The target is a YraN family protein from Sneathiella.

Target sequence: MTADQLESKRLHFKKGQRAETVAAFYLRLKGYRIVARQLKTPQGEIDIIAKKGQTLIAVEVKFRPSLEEGLLAVSQLQQQRISRALCNLTAKKSQYSQMDLRHDVIVVRNFKSRPIHVKNAW

Starting nanobody, numbered sequentially rather than by an antibody scheme: QVQLVESGGGSVQAGGSLRLSCAASGYTSSLDLLGWFRQAPGKEREGVAALSKLLGITYYADSVKGRFTVSLDNAKNTVYLQMNSLKPEDTALYYCAADPDVSLQMLRPTVYDYWGQGTQVTVSA

Computed backbone of the complex, before any changes:
Amino acid sequence: MTADQLESKRLHFKKGQRAETVAAFYLRLKGYRIVARQLKTPQGEIDIIAKKGQTLIAVEVKFRPSLEEGLLAVSQLQQQRISRALCNLTAKKSQYSQMDLRHDVIVVRNFKSRPIHVKNAW
Amino acid sequence: QVQLVESGGGSVQAGGSLRLSCAASGYTSSLDLLGWFRQAPGKEREGVAALSKLLGITYYADSVKGRFTVSLDNAKNTVYLQMNSLKPEDTALYYCAADPDVSLQMLRPTVYDYWGQGTQVTVSA
Repeated sequence: MTADQLESKRLHFKKGQRAETVAAFYLRLKGYRIVARQLKTPQGEIDIIAKKGQTLIAVEVKFRPSLEEGLLAVSQLQQQRISRALCNLTAKKSQYSQMDLRHDVIVVRNFKSRPIHVKNAW
Repeated sequence: QVQLVESGGGSVQAGGSLRLSCAASGYTSSLDLLGWFRQAPGKEREGVAALSKLLGITYYADSVKGRFTVSLDNAKNTVYLQMNSLKPEDTALYYCAADPDVSLQMLRPTVYDYWGQGTQVTVSA
């Protein structure tokens, strides 16, 4: 891996962290309460867990120039891992056991446009 | 901040047609998903037809494909459900629903934050 390749990966990582922060702020503006961010479990990692009313959501955040590219960036394997991780969380914490589960994607296209929030992305 | 009012329900004989209207008021410029749901006595609420402004697509339940058409008049902030070739099985309370966010599962009730009070459609044999 060249020095140029390492710098490019570092810049992508920084944009990913900024995109997740933007997504979390956007969720708060819509009345969600953030439960956790970057939750790591044996089943997988969830970028954002949030709740609103009786709904608990796992949100995957993608920094992509379009909605279509953002949705395509979430593989079926990643979807399965996130779904299992969210389900396992509700099995372990009684406060979430009766909540409706949802899996969402937030696509941050740039840092000037509103994010696109896709409910029930899978 | 968004209010939805359905109209156009009524009684019709099988094979007939009805057009439902849903007038949206309030902060309607933020809306993306617009959908129609129905609930018959003793049954769960089910999605019938929906559209997404951002995605530019419409989606229909299998039971109504080819018979029902959802459409939007942006100037009037009104979504319509044209129902043709009506069957007794279509008898239900029909609800309009709306949401500012996108979904690929447009017929799931849980994706919609705003709901109307419903309009009755009765189809007699």

All structures and binding outcomes below are computer predictions, not measurements.

## Trial 1: D101L

Asp101, in the nanobody's CDR3, formed salt bridges with target Lys30 and Lys119 and rested against His117. Replacing it with leucine was predicted to be damaging. The variant had no reliable docked position, so its contacts could not be read. Leucine is close to aspartate in size but uncharged, and it probably left the two lysines without a partner. The starting design remained the parent.

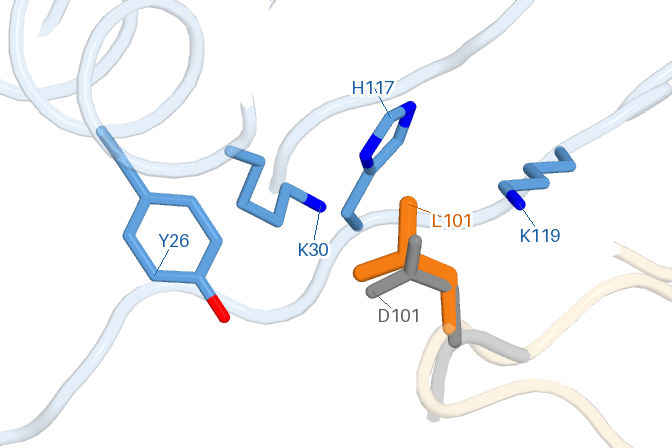
D101L laid onto the parent's pose, with the old side chain in gray, the new one in orange, and target Tyr26, Lys30, His117 and Lys119 in blue. In every panel, a dashed line is a polar contact in that particular model; the text follows the consensus of the predictions, so the two can differ.

## Trial 2: D99Y

Asp99, also in CDR3, made another salt bridge to target Lys119. With tyrosine in its place, the modelled interaction got weaker, and the parent was kept. The binder could not be placed with confidence. A plausible cause was the exchange of a small anion for a bulky neutral ring next to the lysine.

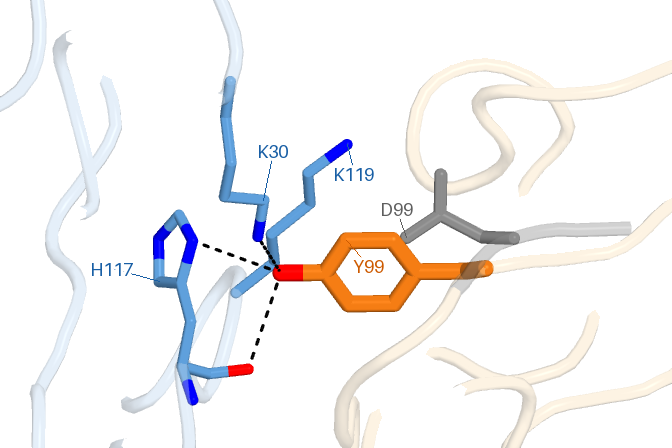
D99Y with target Lys30, His117 and Lys119.

## Trial 3: T110N

Thr110 in CDR3 only grazed target Arg102 and Asn120. The effect of asparagine was predicted to be positive, and T110N was carried forward. Asn110 hydrogen bonded to target Asn120 and, through its backbone, to Arg102. An amide reaches farther than threonine's hydroxyl and can both donate and accept hydrogen bonds, which likely suited this polar patch.

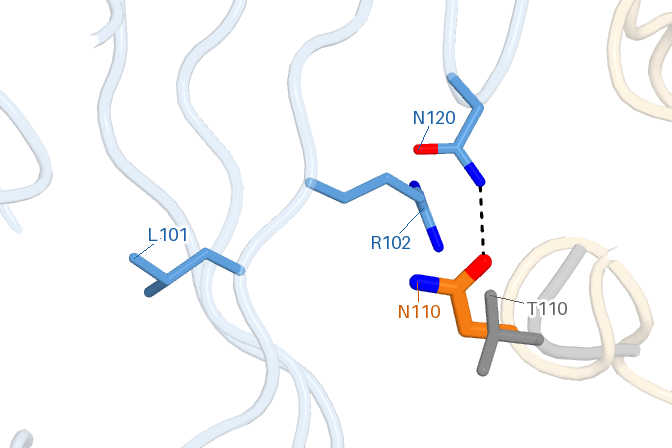
T110N with target Leu101, Arg102 and Asn120.

## Trial 4: V102P

The binder's Val102 lay along a target strand, making main-chain hydrogen bonds with His117 and Lys119 while its side chain leaned on Val118. Proline here made the modelled interaction much stronger, and this variant became the parent.

Pro102 packed against target His117 and Val118 and kept the main-chain bond with Lys119. The bond with His117 disappeared, as expected for a residue with no backbone NH. Elsewhere, binder Leu54 in CDR2 met target Leu67, binder Leu104 met target Ala121, and binder Asn110 hydrogen bonded to target Asp100, while binder Gln105 lost its bond to the target's Asn120 backbone. Proline restricts backbone rotation, so it may have held CDR3 in a shape that fitted the target at several points.

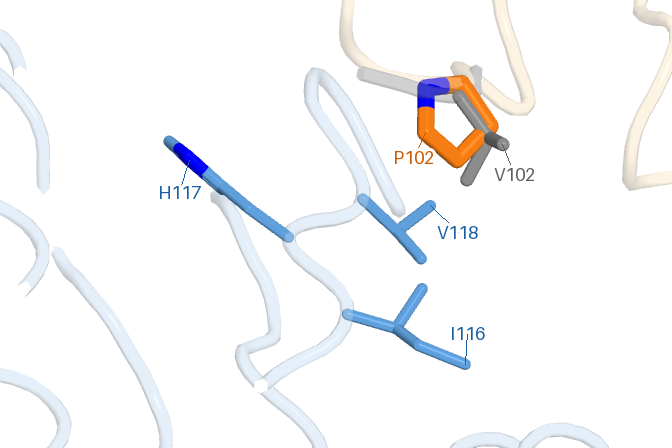
V102P with target Ile116, His117 and Val118.

## Trial 5: L104Y

Leu104 in CDR3 sat against target Leu71 and Ala121. Tyrosine was predicted to be damaging and was not kept. Its ring still touched Leu71, but contacted Val118 instead of Ala121. This small aliphatic patch may have accommodated a branched leucine more easily than a long, flat ring with a polar tip.

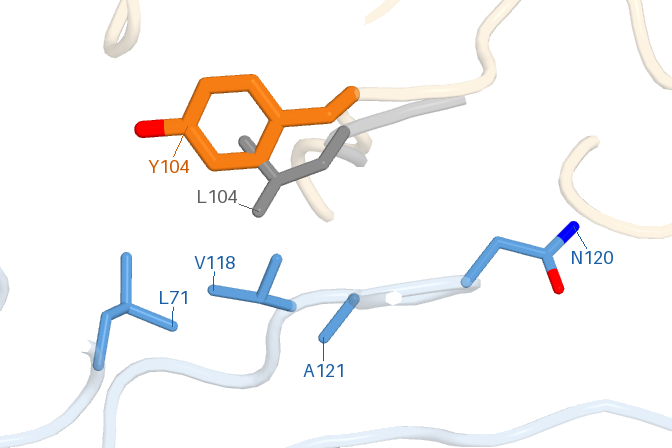
L104Y with target Leu71, Val118, Asn120 and Ala121.

## Trial 6: S103A

Ser103 in CDR3 packed against target Lys119 and hydrogen bonded to its backbone. Trimming it to alanine was predicted to be advantageous, so S103A joined the parent.

Ala103 kept the packing without the hydrogen bond. Nearby, binder Gln105 gained two hydrogen bonds from its main chain to target Asn120 and packed on Trp122, giving up a bond to the Trp122 backbone. Binder Asn110 also lost its bond to target Asn120. Removing the hydroxyl may have let the loop settle closer to the end of the target chain, trading side-chain hydrogen bonds for main-chain pairing.

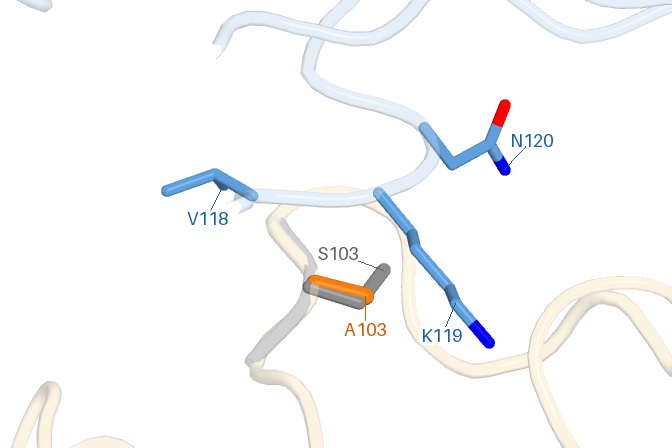
S103A with target Val118, Lys119 and Asn120.

## Trial 7: V111P

Val111, late in CDR3, rested on target Lys119 and Asn120. The predicted effect of proline was strongly negative, and valine stayed. No trustworthy pose emerged to show why. Proline's ring may have forced a backbone shape that this part of the loop could not accept, although the same residue had helped at position 102.

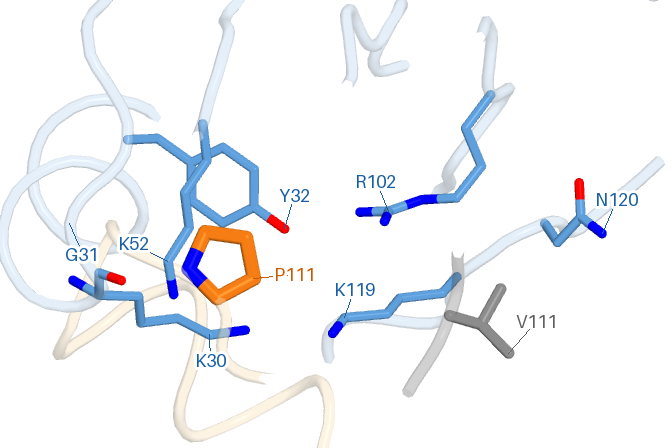
V111P laid onto the parent's pose, with target residues including Lys52, Arg102, Lys119 and Asn120.

## Trial 8: P102W

The parent's Pro102 touched target Val118 and shared a main-chain hydrogen bond with Lys119. With tryptophan there, the modelled interaction got much weaker, and the parent was unchanged. The variant found no dependable binding position. It had lost proline's rigidity and gained the largest side chain where the two backbones ran close together, and either change could have contributed.

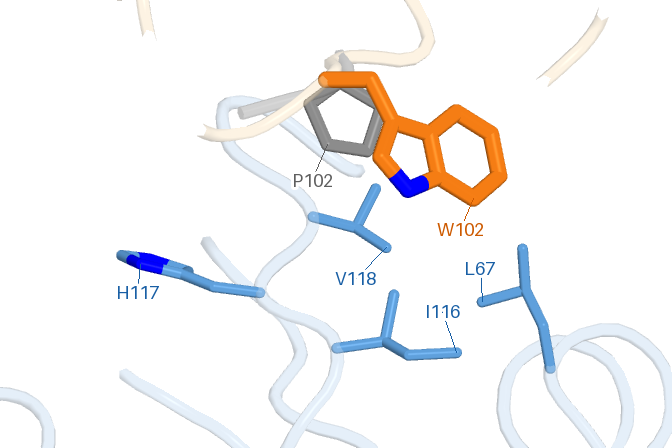
P102W with target Leu67, Ile116, His117 and Val118.

## Trial 9: P102Y

Tyrosine was tried next in place of the binder's Pro102, beside target Val118 and Lys119. It was predicted to be severely damaging, so proline was retained.

Tyr102 kept the main-chain bond with Lys119 and reached target Leu67, Ile116 and Val118. Binder Gln105 gained a hydrogen bond to the target's Trp122 backbone, and binder Arg108 bonded to and packed on target Asn120. However, binder Leu54 no longer touched target Leu67. The ring may have displaced it while leaving CDR3 less constrained, and the added contacts evidently did not compensate.

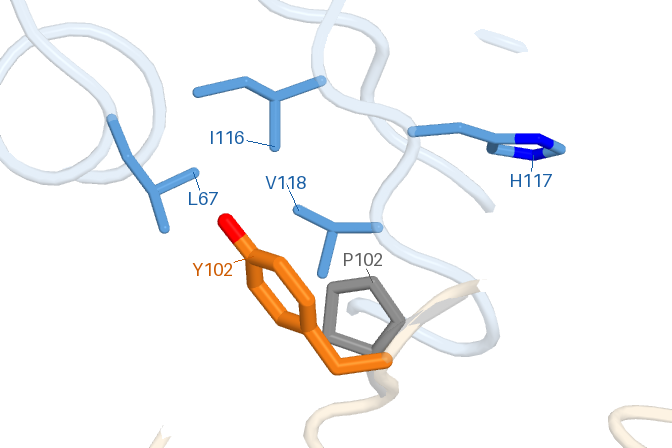
P102Y with target Leu67, Ile116, His117 and Val118.

## Trial 10: D101I

The binder's Asp101, still bridging target Lys30 and Lys119 and touching His117, was replaced with isoleucine. The modelled interaction became far weaker, and the replacement was dropped. Ile101 packed against all three residues but could form neither salt bridge. Binder Asp113 also lost its salt bridge to target Lys119, and binder Leu54 left target Leu67. Filling the space was apparently no substitute for the negative charge.

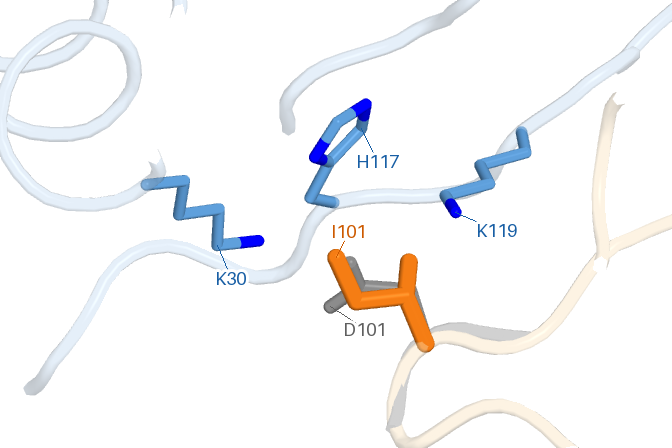
D101I with target Lys30, His117 and Lys119.

## Trial 11: Q105F

Gln105 in CDR3 hydrogen bonded to target Asn120 through its main chain and packed on Asn120 and Trp122. Phenylalanine was predicted to be tolerated, with no clear gain, and the parent kept glutamine. Phe105 preserved these contacts and added one with target Ala121. The hydrogen bonds did not involve the binder's side chain, which probably explained why such a different residue mattered so little.

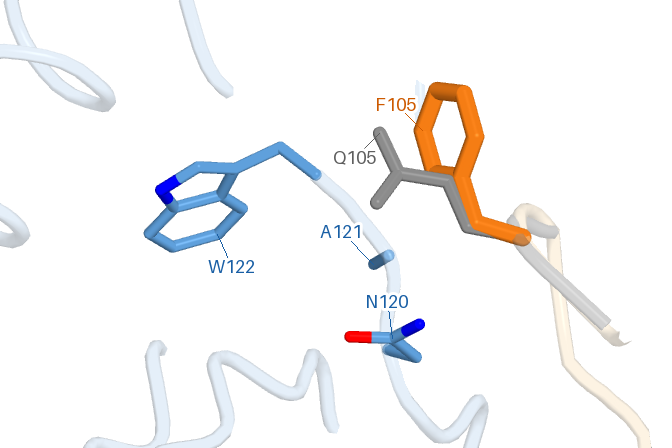
Q105F with target Asn120, Ala121 and Trp122.

## Trial 12: D99Y

D99Y was tried again, now with T110N/V102P/S103A in the parent, where Asp99 both packed on target Lys119 and formed a salt bridge with it. The predicted effect was strongly negative, and aspartate stayed.

Tyr99 still touched Lys119 and hydrogen bonded to target Lys30 and the His117 backbone. Binder Asp101 lost both of its lysine salt bridges and turned instead to target Arg114, Ile116 and the His117 backbone. The tyrosine thus seemed to do double harm, removing one charge and pushing another out of place.

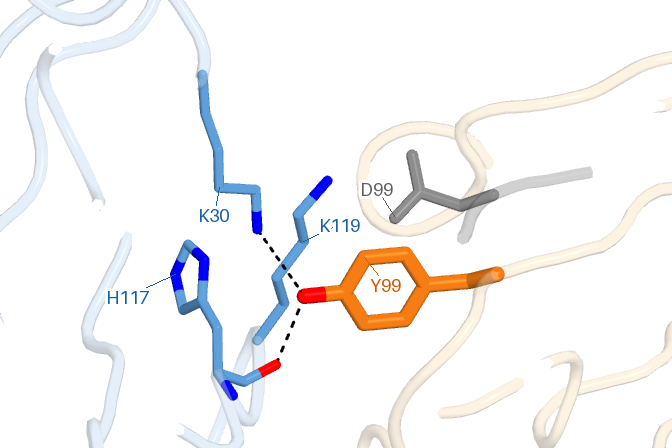
D99Y in the later parent, with target Lys30, His117 and Lys119.

## Trial 13: D101R

Arginine replaced the binder's Asp101, the salt-bridge partner of target Lys30 and Lys119. This was predicted to be highly damaging and was discarded. The model gave no credible arrangement of the two proteins. A long, positive side chain between two lysines would be expected to turn attraction into repulsion.

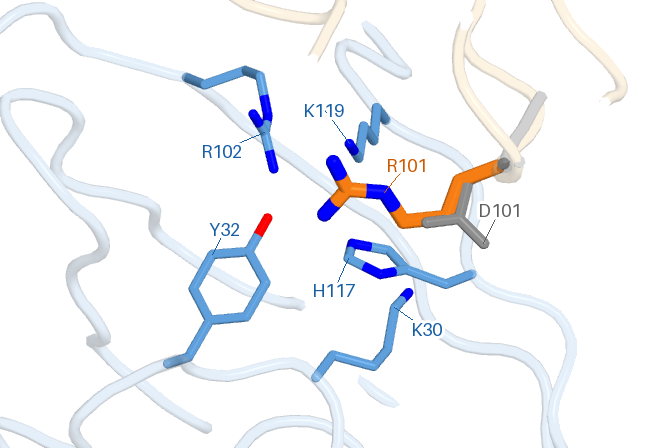
D101R laid onto the parent's pose, with target Lys30, Tyr32, Arg102, His117 and Lys119.

## Trial 14: D101G

Glycine removed the side chain with which the binder's Asp101 engaged target Lys30, His117 and Lys119. The modelled interaction again got much weaker, leaving the parent as it was. Gly101 only brushed His117, binder Asp113 lost its salt bridge to target Lys52, and binder Leu54 lost contact with target Leu67. Since hydrophobic, positive and absent side chains all fared poorly here, the missing carboxylate was the simplest shared explanation.

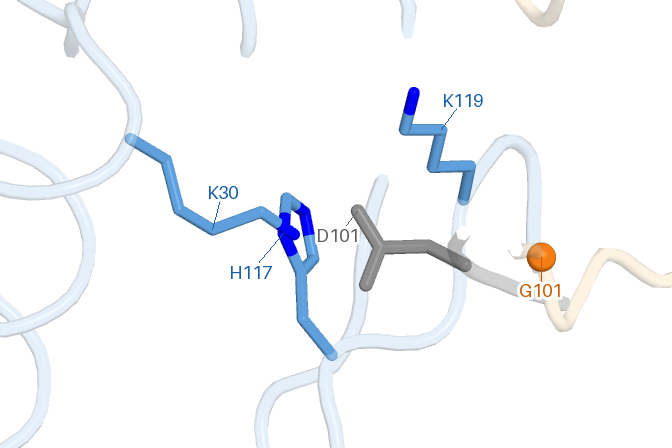
D101G with target Lys30, His117 and Lys119.

## Trial 15: Q105I

The binder's Gln105, bonded through its main chain to target Asn120 and resting on Asn120 and Trp122, was changed to isoleucine. Predicted binding was essentially unchanged, and the replacement was not adopted. Ile105 reproduced the glutamine's contacts. Together with phenylalanine, it suggested that backbone placement counted for more here than side-chain identity.

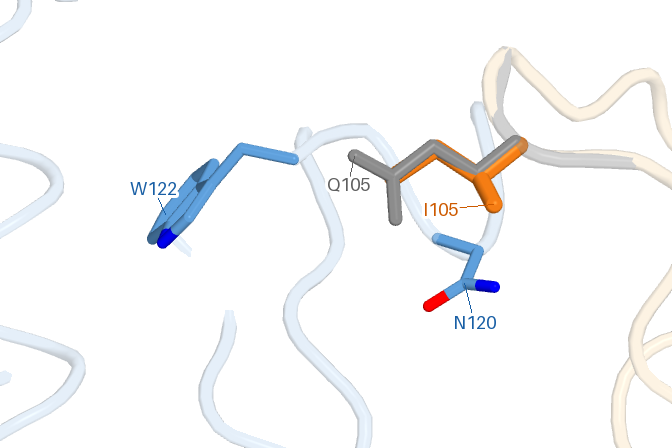
Q105I with target Asn120 and Trp122.

## Trial 16: R108Q

Arg108 in CDR3 made only glancing contact with target Asn120. The predicted effect of glutamine was neutral, so arginine remained. Gln108 was just as peripheral, and binder Asn110 stopped packing on target Asp100 at no evident cost. Position 108 probably lay too far out for its charge to matter much.

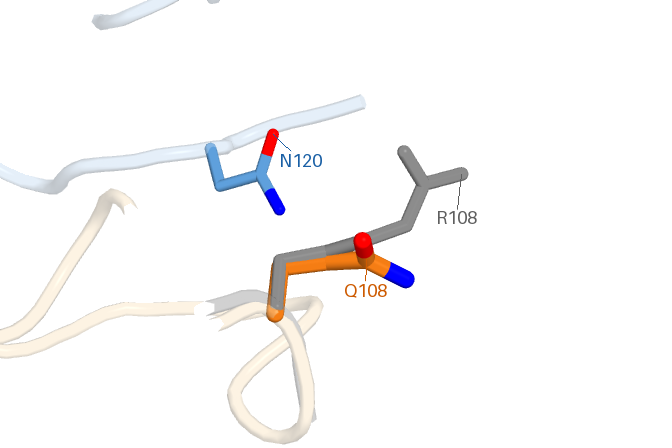
R108Q with target Asn120.

## Trial 17: P102L

Leucine took the place of the binder's Pro102, which packed on target Val118 and paired with the Lys119 main chain. The modelled interaction got weaker, though less so than with the aromatic residues, and the parent was retained.

Leu102 touched target Leu67, Ile116 and Val118 and made main-chain bonds with both His117 and Lys119, but binder Leu54 lost its contact with Leu67. Valine had made the same two bonds and also trailed proline. A compact, rigid residue therefore seemed to be worth more here than an extra hydrogen bond or a larger hydrophobic surface.

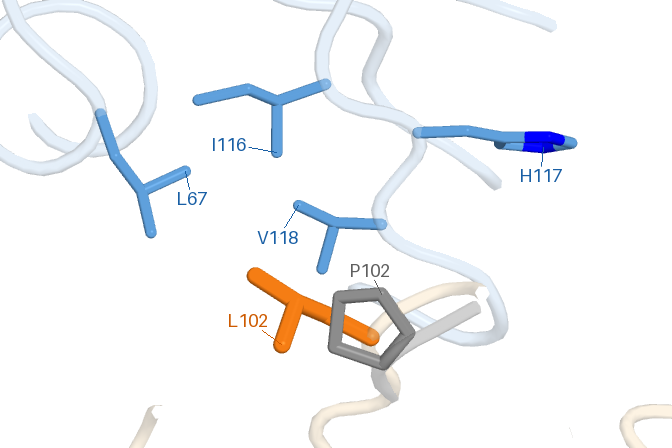
P102L with target Leu67, Ile116, His117 and Val118.

## The overall best design and its lessons

The best design came from trial 6 and carried T110N/V102P/S103A. Its predicted interaction was much stronger than that of the starting nanobody, and its interface was modelled with confidence.

Final sequence: QVQLVESGGGSVQAGGSLRLSCAASGYTSSLDLLGWFRQAPGKEREGVAALSKLLGITYYADSVKGRFTVSLDNAKNTVYLQMNSLKPEDTALYYCAADPDPALQMLRPNVYDYWGQGTQVTVSA

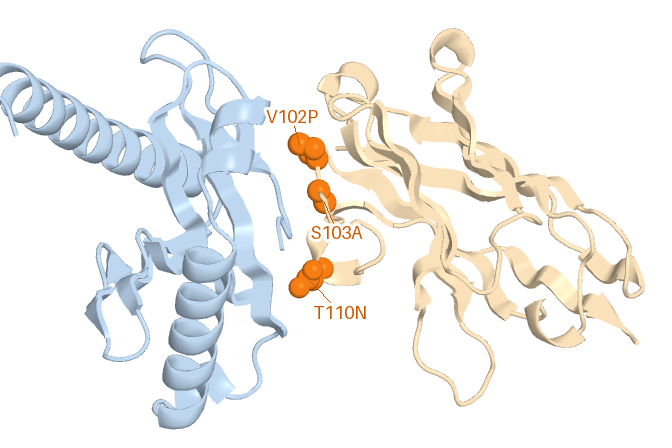
The whole final complex, with the target in pale blue, the binder in pale orange, and the side chains that differ from the start as orange spheres.

The predictions favored a CDR3 that followed the end of the target chain, from His117 to Trp122, and surrounded target Lys119 with negative charge. Binder Asp99, Asp101 and Asp113 all formed salt bridges to that lysine, with Asp101 also reaching target Lys30 and Asp113 reaching target Lys52. Every replacement tried at 99 or 101 weakened predicted binding, while Asp113 was never varied.

Along the same stretch, the predictions favored main-chain pairing and modest side chains on the binder: proline at 102 against target Val118, alanine at 103 against Lys119, leucine at 104 against Ala121, and valine at 111 against Lys119 and Asn120. Asparagine at 110 suited the polar patch at target Asp100 and Arg102, and binder Leu54 added a hydrophobic contact with target Leu67. Binder positions 105 and 108 accepted the replacements tried without benefiting from them. The changes to avoid, by these predictions, were losing the negative charge at 99 or 101, adding bulk at 102 or 104, and placing proline at 111.